# Substitutions in a minibinder against a Myxococcota sigma factor domain protein

The target was the RNA polymerase sigma factor 70 region 4 type 2 domain-containing protein from Myxococcota.

Target sequence: MLTRSAAPTPAPSLLVRDDAEESQRVSARRQRESDEERAERLRTIVREHFANVWRFLRHLGFASHVVDDTVQDLFLLVLRRLDDVLPGSERAFLFAAAIRIATKMVGKGAREMPVGDRVAVPLQPVETAATPETLLADERARQLLMSLLSGLEERQRAVFVMYEIEELTVPEIAEVLDLPVGTVTSRLRAAREDFRARLARHRARTEREVGK

Starting binder sequence: SIEERLIAIEKAYDKFDKAFDKFIKVVDDDDDDDDGEDEIESSLTAALKLLFKWAMKNYEIKIFKRLL

Predicted starting complex, target first:
């Protein structure tokens, strides 16, 4: 018997059995309530933020299957690490994690390829006789937006999309990217200038082609 | 129409809530069958995709007006 290290009996709990059973019931109830609170917090995080994360990755140019898989992995990550997601910083945590997961998922191959040559023209020109005017107006606007975004440098594009499309604040973007606020501010200004210049050039070209 | 969009949003959230509840029940219980977890995870994924599709469509109207 290897119980010779028995310290002196702790202060006697004359009601130890009743106190132990009550303590176990209280602990079990607290655990159930904690699990329920965690599940509800997870649900809230998904309802409030996951659509934004999904859109963000799509606007960065990730393929749809990469984005879908990333969001699934993000859900499981948040489930496992919910305590690491600080109240008030959920969105910054999610965007940072989503970028990391999506980038890892595509690996070095996607980054080593000439990304600019991957023209995501969501047209079916070979199989349809449809003219651009028969396309839905929303589809043309989406194609224009994606074209303008693809023209931005990747770091500028991320800041632009987070600020203008997903409506993160500059401090939140700085947290997501682990950058000084001043760097985010200057990068955002440059991205906005570039985007507006590209849009203006598109409009001028389109007006000439329409003919007056 | 606005009414059709509101109905679609409500349906998307309802589908997500139901799929989430089923998923959480599987995670908390041990009585699930071998392959039931995969089917429930697939249902949650499908519900998320529906929610994202609606969120993208609704958001695009706002974004196109503001940026374009």
């Amino acid at each position: 018997m290897l119980t010779r290290s028995a310290a002196p009996t702790p202060a006697p709990s004359l009601l130890v059995r009743d106190d132990a059973e009550e303590s176990q019931r209280v602990s079990a109830r607290r655990q159930r309530e904690s699990d329920e609170e965690r599940a509800e917090r997870l649900r809230t995080i998904v309802r409030e933020h996951f659509a934004n994360v999904w859109r963000f990755l799509r606007h960065l140019g990730f393929a749809s299957h990469v984005v879908d898989d990333t969001v699934q992995d993000l859900f499981l990550l948040v489930l496992r690490r919910l305590d690491d997601v600080l109240p008030g910083s959920e969105r910054a945590f999610l965007f940072a994690a989503a970028i990391r997961i999506a980038t890892k998922m595509v690996g070095k191959g996607a980054r080593e390829m000439p990304v600019g040559d991957r023209v995501a023209v969501p047209l079916q020109p070979v199989e349809t006789a449809a003219t651009p005017e028969t396309l839905l107006a929303d589809e043309r606007a989406r194609q224009l937006l994606m074209s303008l975004l693809s023209g931005l440098e990747e770091r500028q594009r991320a800041v632009f999309v987070m600020y203008e499309i997903e409506e993160l604040t500059v401090p939140e973007i700085a947290e997501v990217l682990d950058l000084p606020v001043g760097t985010v501010t200057s990068r955002l200004r440059a991205a906005r200038e570039d985007f507006r210049a590209r849009l203006a050039r598109h409009r001028a070209r389109t007006e000439r082609e329409v003919g007056k | 129409s606005i009414e059709e969009r509101l109905i679609a949003i409500e349906k998307a959230y309802d589908k997500f809530d139901k799929a989430f509840d089923k998923f959480i029940k599987v995670v908390d219980d041990d009585d699930d069958d071998d392959d039931g977890e995969d089917e429930i995870e697939s249902s949650l994924t499908a519900a998320l995709k529906l929610l994202f599709k609606w969120a993208m469509k609704n958001y695009e109207i706002k974004i196109f007006k503001r940026l374009l």

All structures were computer models, and all effects on binding were predicted from them, not measured.

1. For predicted binding to the target, Asp21→Glu with Phe64→Thr was very harmful. In the starting binder, Asp21 on the first helix formed a salt bridge with target Arg43, while Phe64 on the second lay against target Asp138, Ala141, Arg142 and Leu145. The variant could not be placed reliably on the target. A small, polar threonine probably could not cover the same patch as a phenyl ring, although the two substitutions were not separated. The starting design remained the incumbent.

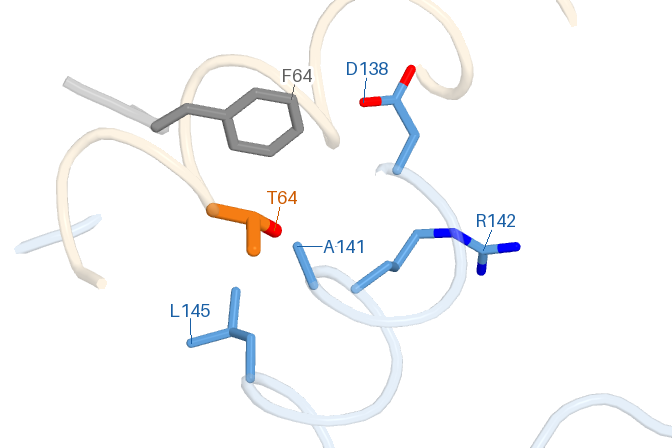
Binder Phe64→Thr with target Asp138, Ala141, Arg142 and Leu145, showing the old side chain in gray, the new one in orange and target residues in blue. Dashes in these pictures mark polar contacts in a single prediction; some don't hold up in repeat predictions, and the text doesn't count them.

2. Together, Thr45→Phe, Ala55→Ser and Lys57→Glu greatly strengthened predicted binding. On the binder's second helix, Thr45 had touched only target Gln72, whereas phenylalanine also reached target Phe75. Ala55 had merely grazed the target, but serine made a hydrogen bond to target Arg55. Binder position 57 had no lasting contact before or after. Extra nonpolar burial and the new hydrogen bond were both plausible contributors, and all three substitutions were carried forward in the new incumbent.

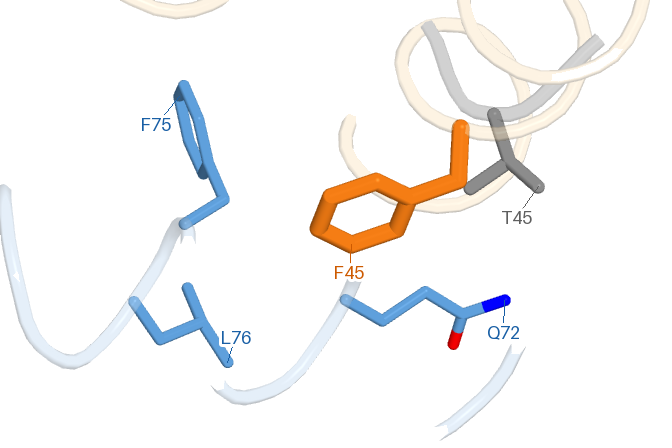
Binder Thr45→Phe with target Gln72, Phe75 and Leu76.

3. Consider Tyr13→Phe with Phe23→Leu, which worsened modelled binding. Both sat on the binder's first helix. Position 13 still rested against target Arg47 without its hydroxyl. Phe23 had spanned target Phe75 and Leu79, but leucine reached only Phe75. That shorter reach may have explained the loss, which came despite new packing by binder Phe16 and Leu48. The incumbent was kept.

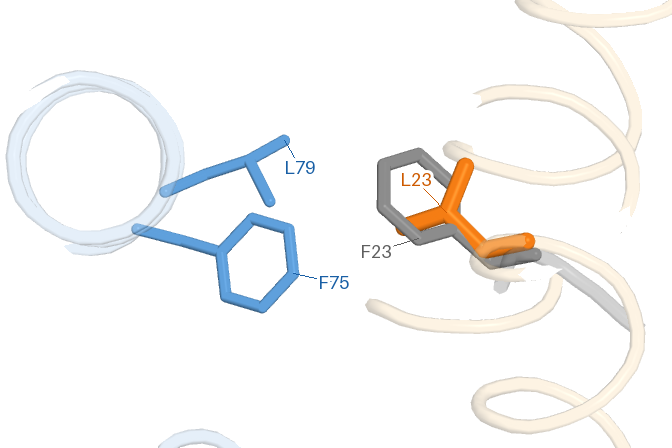
Binder Phe23→Leu with target Phe75 and Leu79.

4. The variant with Phe52→Met and Arg66→Val gave a loss in predicted affinity and was set aside. Methionine retained the ring's contacts with target Phe50, Ala51 and Trp54 but missed Val71. Binder Arg66 had bonded to the backbone of target Glu164 and paired with Glu167; valine instead nestled against target Phe160, Glu164 and Phe195. The binder also shifted, and its Ser55 and Tyr59 lost hydrogen bonds. The added nonpolar contact apparently did not repay these losses.

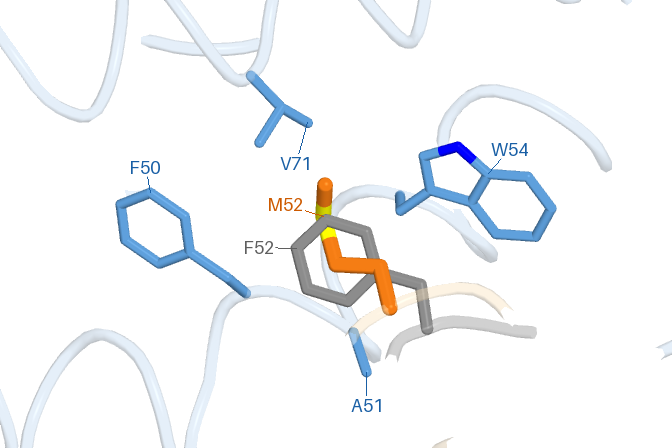
Binder Phe52→Met with target Phe50, Ala51, Trp54 and Val71.

5. The prediction for Asp17→Thr, Phe52→His and Phe64→Gln was a large setback. No dependable model of the complex emerged, so only the old contacts offered clues. Binder Asp17 had paired with target Arg43 and Arg47, which a neutral threonine could not do through charge. Both phenylalanines had covered substantial nonpolar surface and were replaced by more polar groups. Any of these changes could have mattered, and none was kept.

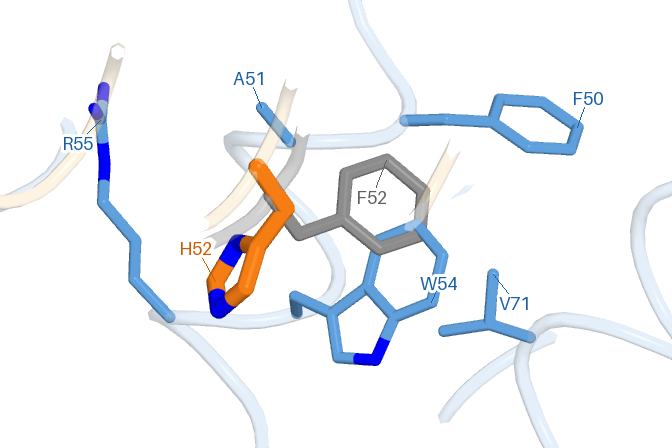
Binder Phe52→His with target Phe50, Ala51, Trp54, Arg55 and Val71.

6. For computed binding, the combination of Phe45→Ile, Lys49→Gln and Arg66→Lys was harmful. Isoleucine kept target Gln72 but lost Phe75, and neutral glutamine gave up the salt bridge to target Asp68. Lysine at binder position 66 preserved the hydrogen bond to the backbone of target Glu164, while its salt bridge moved from Glu167 to Glu164. The outright losses at positions 45 and 49 seemed the likelier causes. The incumbent stood.

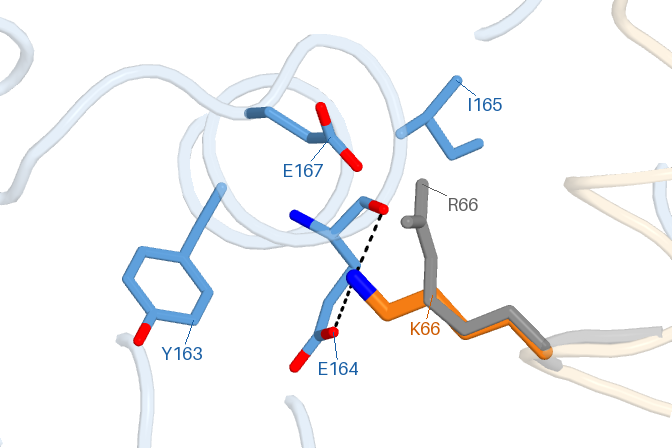
Binder Arg66→Lys with target Tyr163, Glu164, Ile165 and Glu167.

7. Together, Asp17→Trp and Glu60→Leu greatly weakened predicted binding and were discarded. In the incumbent, both acidic side chains faced target arginines: Asp17 met Arg43 and Arg47, and Glu60 met Arg142. The variant's position on the target was too uncertain to read new contacts. Presumably, hydrophobic replacements left those positive charges without partners, and the bulky tryptophan may also have been hard to accommodate.

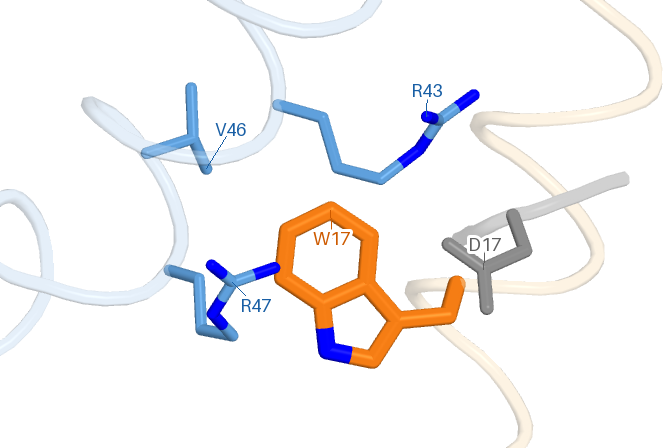
Binder Asp17→Trp with target Arg43, Val46 and Arg47.

8. Consider Asp21→Glu with Glu60→Pro, which made modelled binding far worse. Binder Glu21 maintained the salt bridge to target Arg43. Pro60 touched target Ala141, Arg142 and Leu145 but could not pair with the arginine's charge, and binder Tyr59 lost its bond to the backbone of target Ile165. Because proline also lacks the amide hydrogen that a helix uses for its own bonding, it was the stronger suspect. Neither substitution was retained.

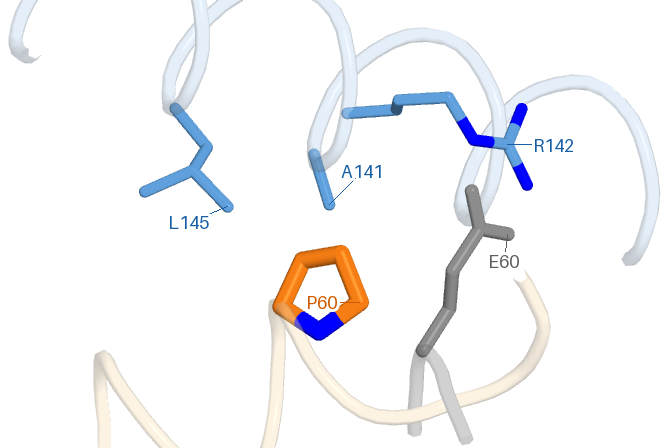
Binder Glu60→Pro with target Ala141, Arg142 and Leu145, the old binder superimposed on the new pose.

9. The variant with Lys49→Ala, Phe64→Ile and Arg66→Glu showed a loss in predicted affinity. Alanine no longer reached target Asp68, and isoleucine retained only target Ala141 from the patch that the ring had covered. Glu66 made no persistent contact, as might be expected of an acid near target Glu164 and Glu167. A new hydrogen bond from binder Glu60 to target His59 apparently did not compensate, and the incumbent stayed.

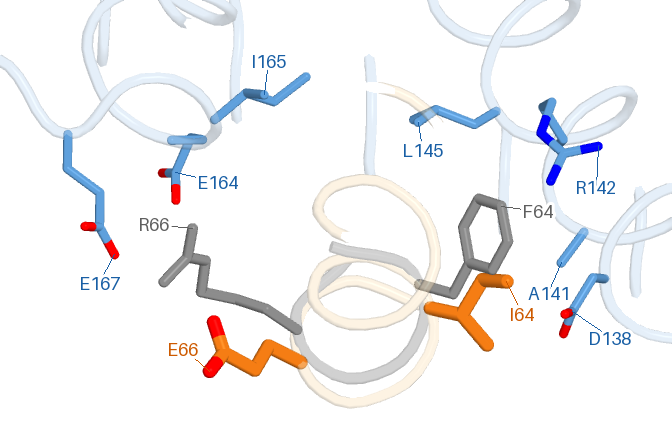
Binder Phe64→Ile and Arg66→Glu with target Asp138, Ala141, Arg142, Leu145, Glu164, Ile165 and Glu167.

10. The prediction for Phe20→Leu, Phe64→Met and Arg66→Glu was a large setback, leaving the incumbent in place. Binder Phe20 had sat among target Ala39, Leu42, Arg43 and Phe75, but the variant yielded no trustworthy arrangement for comparison. Removing an aromatic ring from each helix, while reversing a charge that had complemented target Glu167, may have loosened several parts of the interface at once.

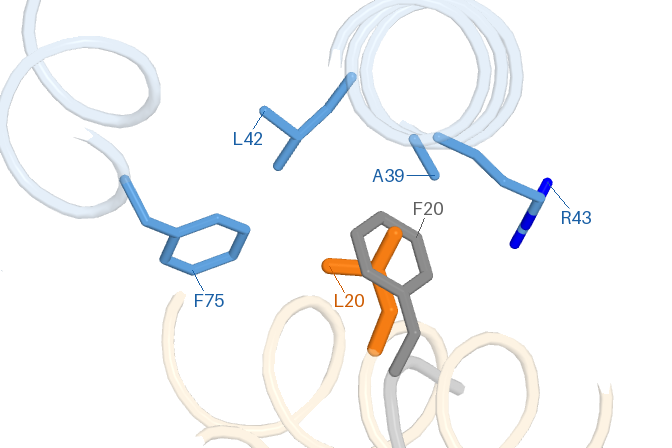
Binder Phe20→Leu with target Ala39, Leu42, Arg43 and Phe75.

11. For predicted binding, the combination of Phe20→Leu, Phe52→Leu and Lys62→Arg was very harmful. The leucines occupied the same sites as the rings, but binder Leu20 lost target Ala39 and Leu52 lost target Val71. Arginine, although still positive, did not reproduce the salt bridge from binder Lys62 to target Glu167. Preserving hydrophobicity or charge therefore seemed insufficient when the shape changed. The variant was dropped.

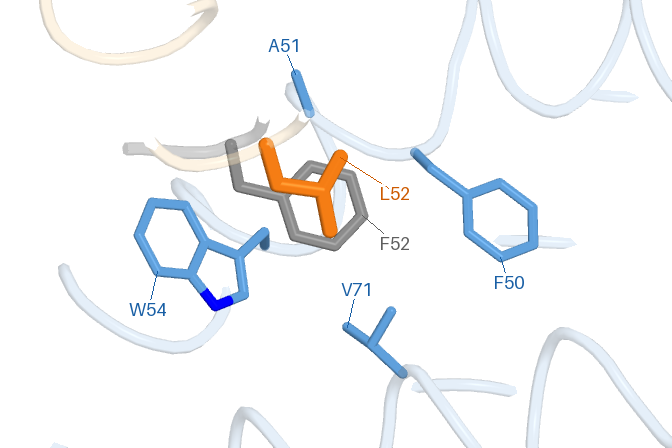
Binder Phe52→Leu with target Phe50, Ala51, Trp54 and Val71.

12. Together, Phe45→Tyr and Tyr59→Ser weakened computed binding and were not adopted. Binder Tyr45 gained a hydrogen bond to target Asp68 and touched Val71 and Gln72, but no longer met Phe75. Binder Tyr59 had lain against target Arg55 and Ile165, hydrogen bonding to the Ile165 backbone and to Glu167; serine kept only the Arg55 contact. Its hydroxyl was probably on too short a side chain to span these parts of the target.

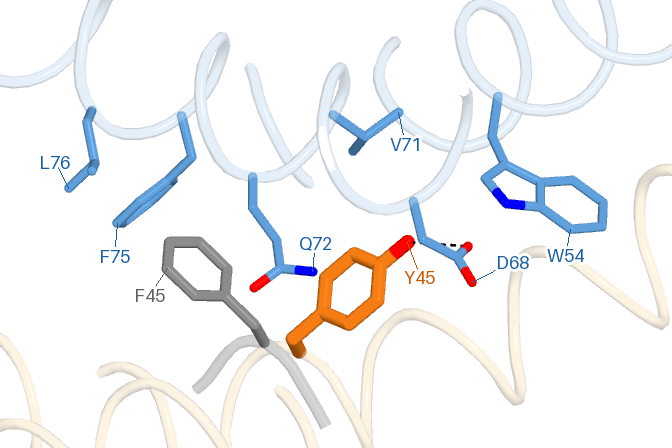
Binder Phe45→Tyr with target Trp54, Asp68, Val71, Gln72, Phe75 and Leu76.

13. Consider Phe20→Trp, Phe45→Leu and Leu68→Met, which sharply worsened modelled binding. Tryptophan lost target Ala39, just as leucine had, suggesting that fit mattered more than bulk at binder position 20. Leu45 fell short of target Phe75. At the binder's tip, Met68 exchanged target Ala141 and Leu144 for Leu199, while its backbone stayed bonded to target Arg203. The cost could not be assigned to any one substitution, and the incumbent remained.

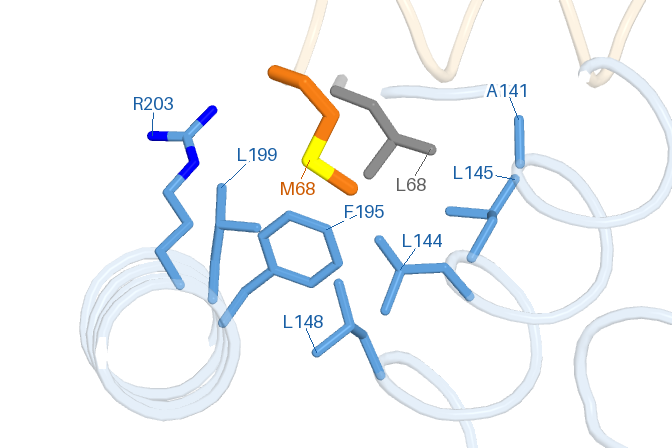
Binder Leu68→Met with target residues including Ala141, Leu144, Leu199 and Arg203.

14. The variant with Lys53→Gln and Trp54→Val gave a gain in predicted affinity. Neither binder residue had made a stable contact before. Gln53 now lay against the target's own Trp54, where a neutral amide may have been easier to shield from water than a charged lysine. Binder Val54 still made no lasting contact, and binder Met56 lost target His59, so the contacts explained the gain only partly. Both substitutions entered the new incumbent.

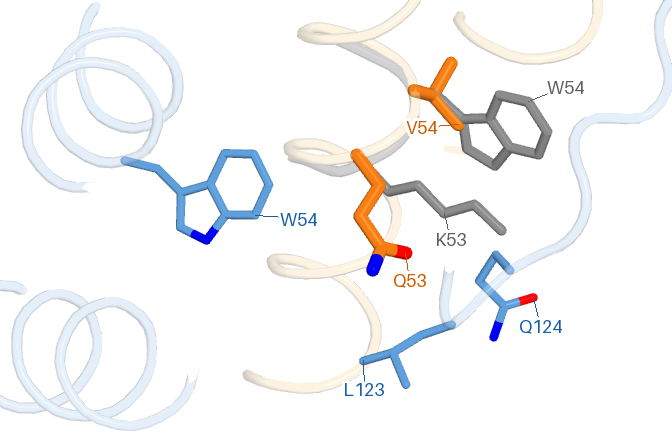
Binder Lys53→Gln and Trp54→Val with target Trp54, Leu123 and Gln124.

15. The prediction for Met56→Phe, Tyr59→Lys and Ile61→Thr was a setback. Binder Phe56 kept target Trp54 and Arg55, and Thr61 only brushed target Ala141. Lys59 formed a salt bridge with target Glu167 but also brought its positive charge close to target Arg55. The binder shifted, losing the Gln53 contact and the salt bridge from its Glu60 to target Arg142. Repulsion and displacement may have outweighed the new pairing. The incumbent was unchanged.

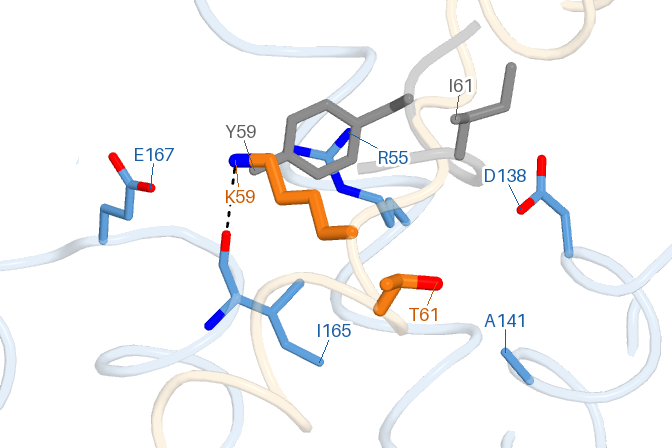
Binder Tyr59→Lys and Ile61→Thr with target Arg55, Asp138, Ala141, Ile165 and Glu167, the old binder superimposed on the new pose.

16. Together, Phe20→Leu, Gly36→Glu and Met56→Phe greatly weakened predicted binding and were not kept. Binder Leu20 held target Arg43 and Phe75 but lost Ala39 and Leu42, and nearby binder Phe16 lost target Arg47. Position 36 had no stable contact in either form, and position 56 kept its partners. Poorer packing around position 20 was the most visible explanation, although that substitution was never tested alone.

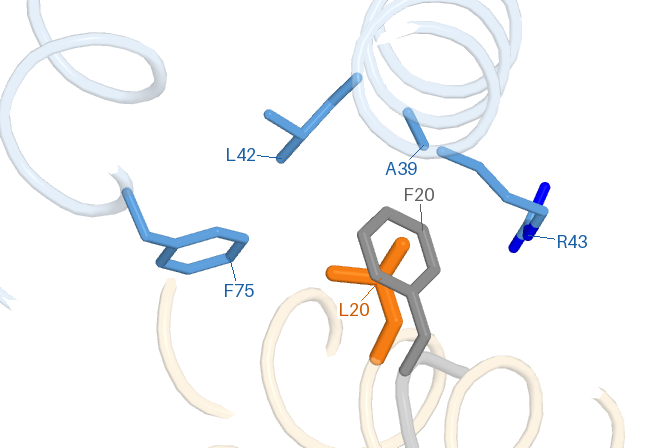
Binder Phe20→Leu with target Ala39, Leu42, Arg43 and Phe75.

The best design overall was variant 14, carrying Thr45→Phe, Lys53→Gln, Trp54→Val, Ala55→Ser and Lys57→Glu. It was predicted to bind far better than the starting design, and its interface was modelled with confidence.

Final binder sequence: SIEERLIAIEKAYDKFDKAFDKFIKVVDDDDDDDDGEDEIESSLFAALKLLFQVSMENYEIKIFKRLL

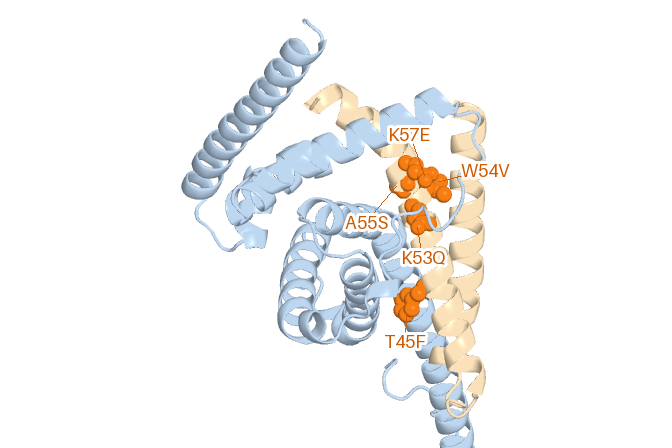
The whole final complex, with the target in pale blue, the binder in pale orange and the side chains that differ from the start as orange spheres.

Since substitutions always came in groups, the lessons for individual positions remained inferences. The predictions favored phenylalanine at binder positions 20, 23 and 45, surrounding target Phe75; at 52, reaching from target Phe50 to Val71; and at 64, covering target Ala141 and Leu145. Binder Tyr59 supplied both reach and hydrogen bonds, while Leu67 and Leu68 provided nonpolar packing at the tip.

Around these residues, the predictions favored complementary charges: binder Asp17, Asp21 and Glu60 facing target arginines, Lys49 facing target Asp68, and Lys62 and Arg66 facing target Glu167. Neutral polar residues at binder positions 53 and 55, glutamine and serine respectively, accompanied the gains. The changes to avoid, by these predictions, were shrinking or enlarging the interface phenylalanines, removing or reversing paired charges, putting a short or positive side chain at position 59, and introducing proline at position 60 in the second helix.